# A minibinder against a Bradymonadales cell surface protein

A tryptophan on a surface loop is the landmark of this site on a cell surface protein from Bradymonadales. Around it, a mix of aromatic and charged side chains, nearly all on loops, faced a helical minibinder of 63 residues.

Target sequence: MKIALGVAIGGLGLSACVEDPEPARTALPYATGVEHFSPGPGAGWGAAHFPELVLGPPQGALNSAAAAGRDEVLSLGAGGEIVLSFEGLIMDGPGADFVVFENPFWIRNDPTQVWYELGEVSVSQDGESWHTFPCAAGGGEQPGQWPGCAGWSPTRVYDAEAMLPLDPAQTGGDAFDLADLGLEWARYVRVRDLLDDGNSTLDNVGFDLDAVGVVHSEAPPSEEK

Starting binder sequence: GPLNLTKEDRKELKELKAKLREGDAEPALYSPEYQEQFNQIESADDFIAVMKKMVKEEVGLDV

The structures and the changes in binding described here were all computed, and none was measured. In each round a script made one or two swaps in the running best, and the variant was ranked against that design.

At the start, the target's Trp115 lay against binder residues Leu13, Lys17, Phe47 and Met51, while the binder's Tyr30 rested among the target's Ala66, Ala68, Asn103 and Phe105.

## The Trp115 patch and the Ala68 loop

The first round was E42Y/F47I. The binder's Glu42, in a loop, only grazed the target's Arg108, whereas Phe47 on helix 4 lay against the target's Ile107 and Trp115. The variant ranked far lower and could not be placed reliably on the target. Losing the aromatic ring from a hydrophobic patch seems the likelier cause, though the swaps were not separated.

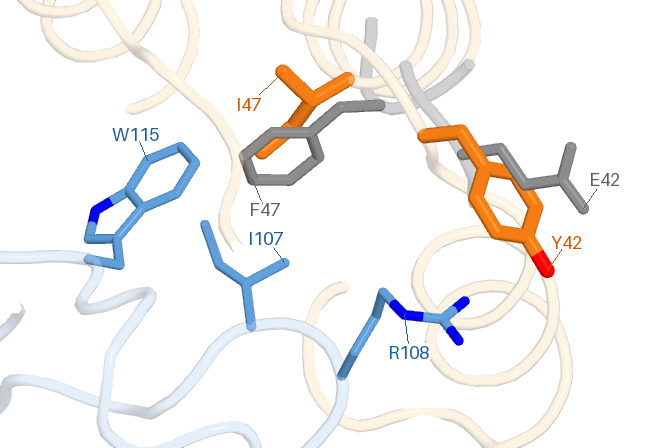
F47I and E42Y beside Ile107, Arg108 and Trp115, with old side chains gray, new ones orange and target residues blue. Dashes in these pictures mark polar contacts in a single prediction; some don't hold up in repeat predictions, and the text doesn't count them.

E26Y, on helix 2, replaced a glutamate that sat close to the target's Asp208. It ranked higher and became the running best. The tyrosine settled against the target's Ala68, and the binder's Lys14 gained a salt bridge to the target's Glu117 and met Trp115 as Lys17 left it. The swap probably both relieved repulsion between carboxylates and added packing surface.

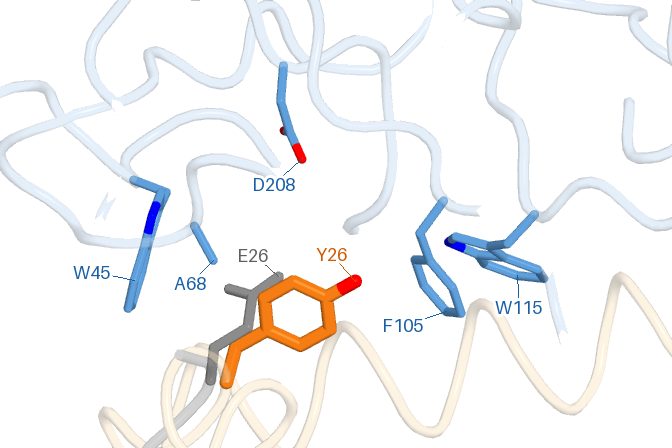
E26Y with the target's Trp45, Ala68, Phe105, Trp115 and Asp208.

Next door, P27D changed a proline that rested on the target's Trp45 and Ala68. This design ranked lower. The aspartate merely brushed Ala68, and a charged group that prefers water was presumably a poor substitute for a compact nonpolar ring.

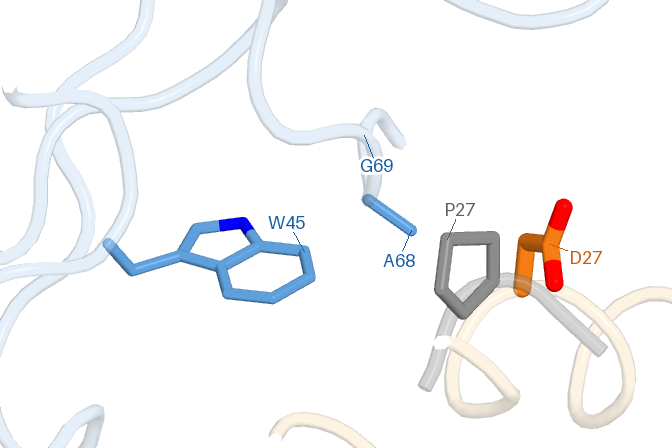
P27D beside the target's Trp45, Ala68 and Gly69.

K11M altered a helix 1 lysine in glancing contact with the target's Asn199 and Leu202. The ranking hardly moved, and the swap was not kept. Methionine only skimmed Asn199, and the binder's Lys14 lost its packing on that residue. Position 11 appeared too peripheral to matter much.

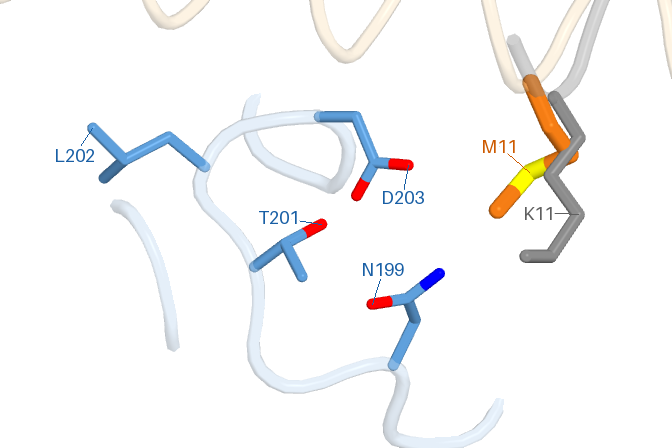
K11M near the target's Asn199, Thr201, Leu202 and Asp203.

K11S/F47R changed the same lysine along with the phenylalanine that lay on the target's Ile107 and Trp115. The pair ranked far lower, with no dependable binding arrangement predicted. Position 11 had tolerated methionine, and both variants lacking Phe47 had fared badly, so suspicion fell on position 47, where arginine would bring a charge into a nonpolar patch.

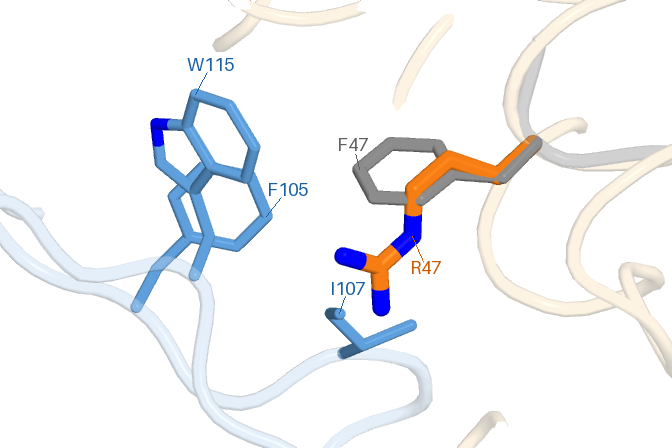
F47R, with the variant laid onto the earlier design's pose, beside the target's Phe105, Ile107 and Trp115.

## The loops bearing Arg108 and Arg70

L3W enlarged a leucine in the binder's N-terminal loop, which touched the target's Ile107 and Arg108 and made a backbone hydrogen bond to Gln113. It ranked lower. Tryptophan kept that bond and lay against Ile107 and Gln113, but Arg108 lost its packing with binder positions 3 and 41 and its hydrogen bond to Gly1. The bulky indole may have unsettled the fit around the arginine.

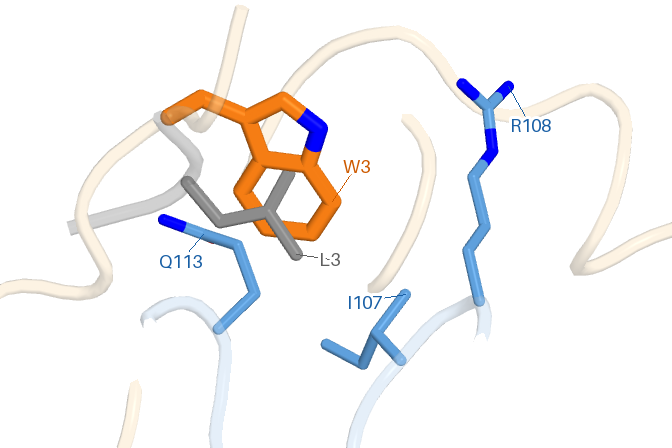
L3W with the target's Ile107, Arg108 and Gln113.

In the D24Q/F38D round, the binder's Asp24 had been salt-bridged to the target's Arg70 from a loop, and Phe38 on helix 3 had just reached the target's Arg108. The result ranked below the running best. Gln24 offered Arg70 only a hydrogen bond, Asp38 bonded to the backbone of Arg108, and the binder's Gly1 and Leu3 let go of that arginine. Either the lost charge pair or the disturbance around Arg108 could have been responsible.

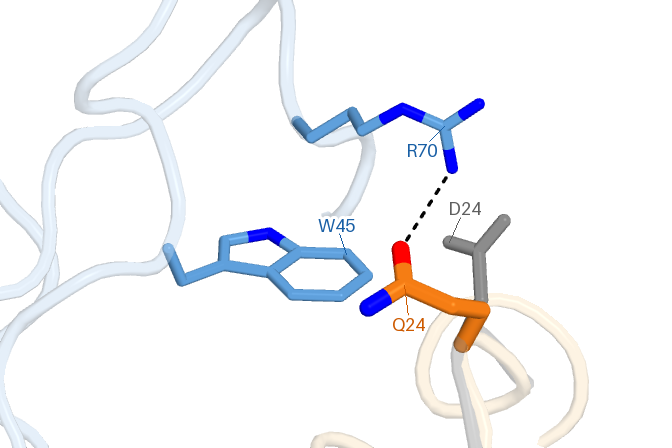
D24Q beside the target's Trp45 and Arg70.

## The surface around Trp45 and Phe105

R21Q, on helix 1, replaced an arginine that leaned on the target's Trp45 and formed a salt bridge with Asp208. The variant ranked far higher and was carried forward. Glutamine stayed on Trp45 and hydrogen-bonded to the target's Ser75. The binder's Tyr26 now packed against Asp208, and its Lys17 and Leu29 against Trp115, although Lys14 lost its hold on Trp115 and Glu117. The large guanidinium group may have kept its neighbours from settling, at a cost greater than its salt bridge repaid.

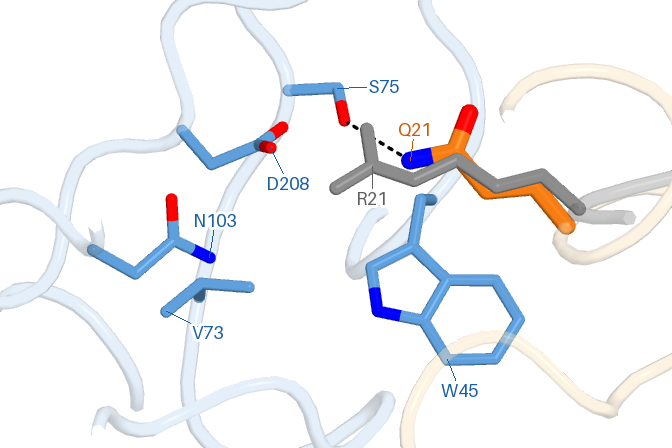
R21Q among the target's Trp45, Val73, Ser75, Asn103 and Asp208.

Q35M exchanged a helix 3 glutamine lying against the target's Phe105. It ranked lower. Methionine touched the same ring and no other contact changed, so the contacts leave this result unexplained.

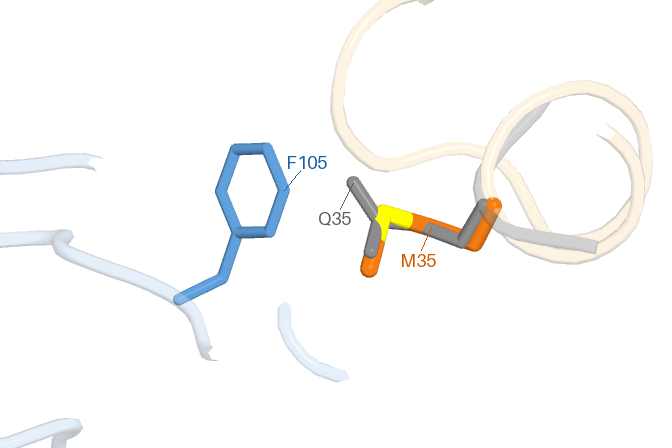
Q35M next to the target's Phe105.

I41E changed a binder loop residue that met the target's Arg108 through both packing and a backbone hydrogen bond. The design ranked about level and was set aside. Glutamate kept the bond, lost the packing and formed no salt bridge, while the binder's Lys14 picked up contact with the target's Glu117 and Asn199. An acid beside an arginine did not guarantee a useful pair.

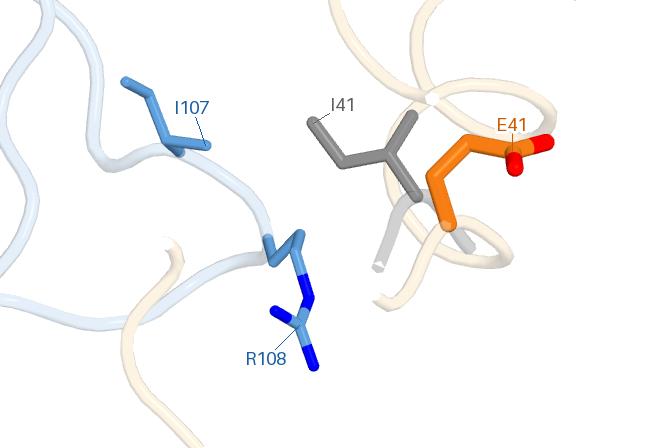
I41E with the target's Ile107 and Arg108.

Q21K/F38I altered the glutamine touching the target's Trp45 and Ser75, together with Phe38, which by then rested on the target's Phe105. This pair ranked higher and became the running best. Lys21 kept the glutamine's contacts and restored the salt bridge to Asp208, while Ile38 only grazed the target's Ile107 and Arg108. The binder's Lys14 regained its bridge to Glu117, and Leu3 came off Ile107. Lysine may fit where the broader arginine did not, but the gain cannot be assigned to either swap alone.

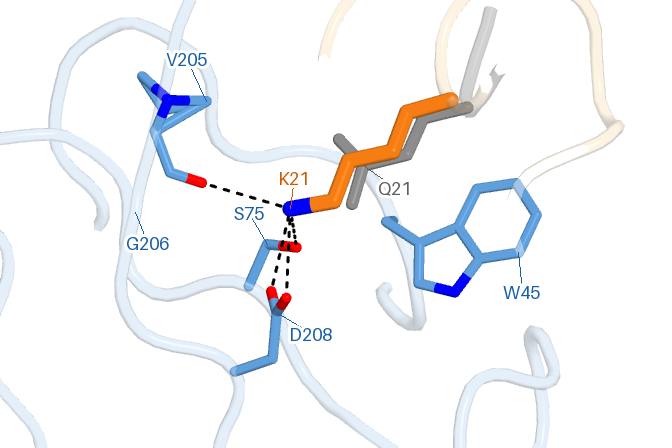
Q21K among the target's Trp45, Ser75, Val205, Gly206 and Asp208.

## Helix 1 and the binder's connecting loops

D24Y replaced the aspartate that lay against the target's Arg70 and paired with its charge. The ranking was essentially unchanged, so Asp24 stayed. Tyrosine packed against the arginine without a salt bridge, which suggests that a ring can make up for the charge pair here.

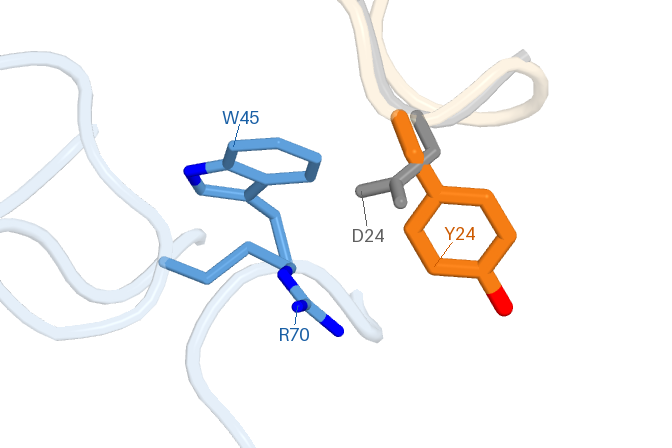
D24Y beside the target's Trp45 and Arg70.

E15H changed a helix 1 glutamate with no lasting contact with the target. It ranked about the same and was not retained. Histidine found no steady partner either, as one would expect of a position outside the interface.

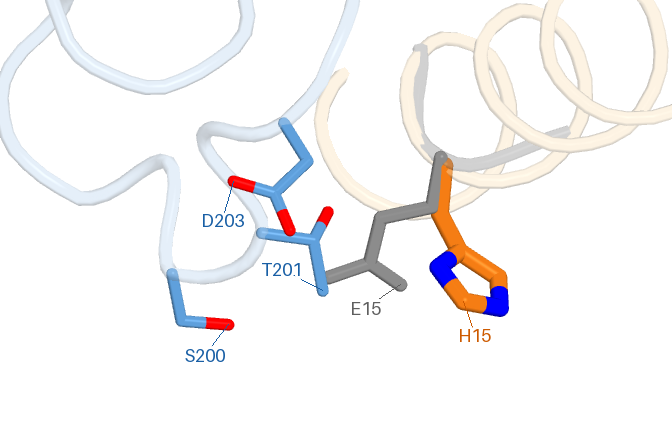
E15H with the target's Ser200, Thr201 and Asp203.

A18L/I41V enlarged a helix 1 alanine touching the target's Asn204 and trimmed the isoleucine on the target's Arg108. The variant ranked roughly level, leaving the running best in place. Leu18 made no persistent contact, Val41 kept the packing but not the backbone bond, and the binder's Lys14 lost its salt bridge to Glu117. Those interactions apparently counted for little, unless the swaps offset each other.

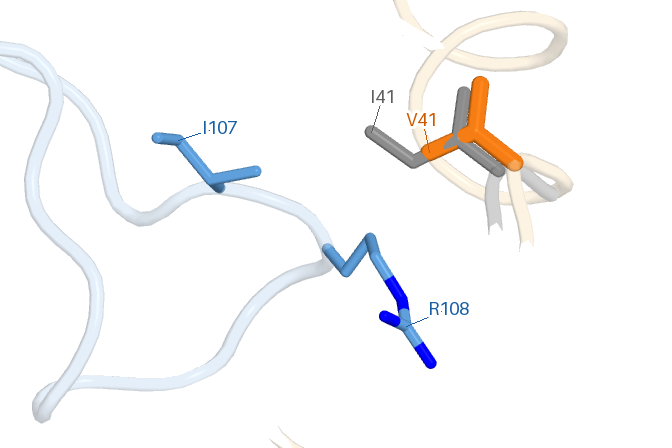
I41V beside the target's Ile107 and Arg108.

K21E reversed the charge of the lysine that engaged the target's Trp45, Ser75 and Asp208. It ranked about the same, and Lys21 was kept. Glutamate still lay on Trp45, but lacked the polar bonds and sat near the like charge of Asp208, while the binder's Ala18 lost contact with Asn204. Charge therefore seemed secondary at position 21. Packing on Trp45 with less bulk than arginine is the reading that fits glutamine, lysine and glutamate alike, and it cautions against crediting the earlier gain to the lysine's salt bridge.

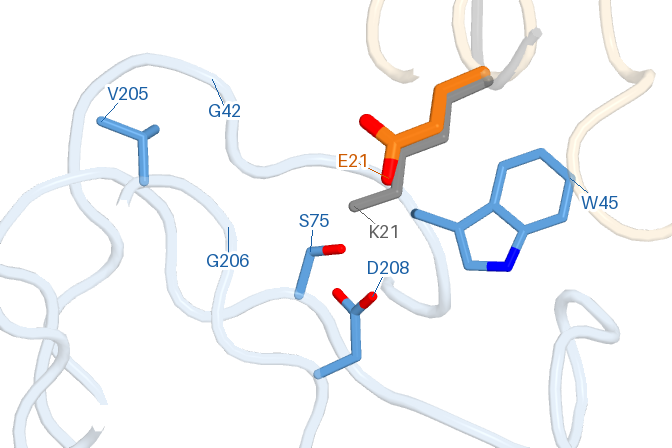
K21E with the target's Trp45, Ser75, Asp208 and nearby residues.

R10S shortened a helix 1 arginine that lay against the target's Tyr116. The ranking held steady, and the swap was not adopted. Serine had no stable contact with the target, and the binder's Ala18 again left Asn204, so both contacts looked dispensable.

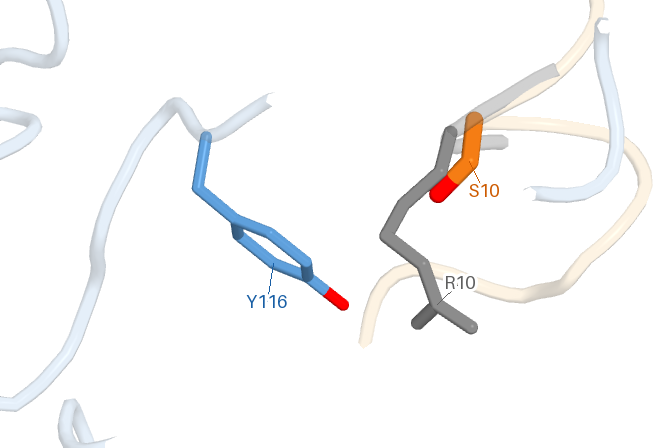
R10S near the target's Tyr116.

## The whole interface

The best design overall came from the Q21K/F38I round. It ranked far higher than the start, from which it differed by R21K/E26Y/F38I.

Final binder sequence: GPLNLTKEDRKELKELKAKLKEGDAYPALYSPEYQEQINQIESADDFIAVMKKMVKEEVGLDV

Its interface was predicted with confidence. The binder's Tyr26 lay against the target's Trp45, Ala68 and Asp208 and hydrogen-bonded to Asn103 and Asp208, while binder residues Leu13, Lys17, Leu29 and Phe47 gathered around Trp115.

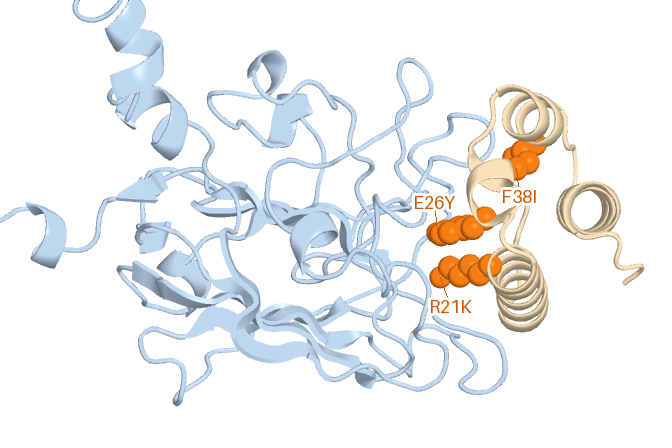
The whole final complex, with the target pale blue, the binder pale orange and side chains that differ from the start as orange spheres.

The predictions favor a binder that covers the target's Trp115 and Ile107 with nonpolar surface, probably including phenylalanine at 47, although that position was never changed alone. On helix 2 they favor tyrosine over glutamate at 26 and proline over aspartate at 27. The binder's Tyr30, on Asn103 and Phe105, and Lys17, bridging to Glu117 and Asp208, were well engaged in the models but went untested.

At binder position 21, the predictions favor a side chain smaller than arginine that packs on Trp45, with little regard to charge. Position 24 accepts aspartate or tyrosine against Arg70, and isoleucine at 38 is supported only in company with Lys21. Positions 10, 11, 15, 18 and 41 appear to leave room for variation. For predicted binding, the things to avoid are arginine at 21, acids at 26 and 27, tryptophan at 3, methionine at 35, the D24Q/F38D pair and, most likely, any loss of the ring at 47.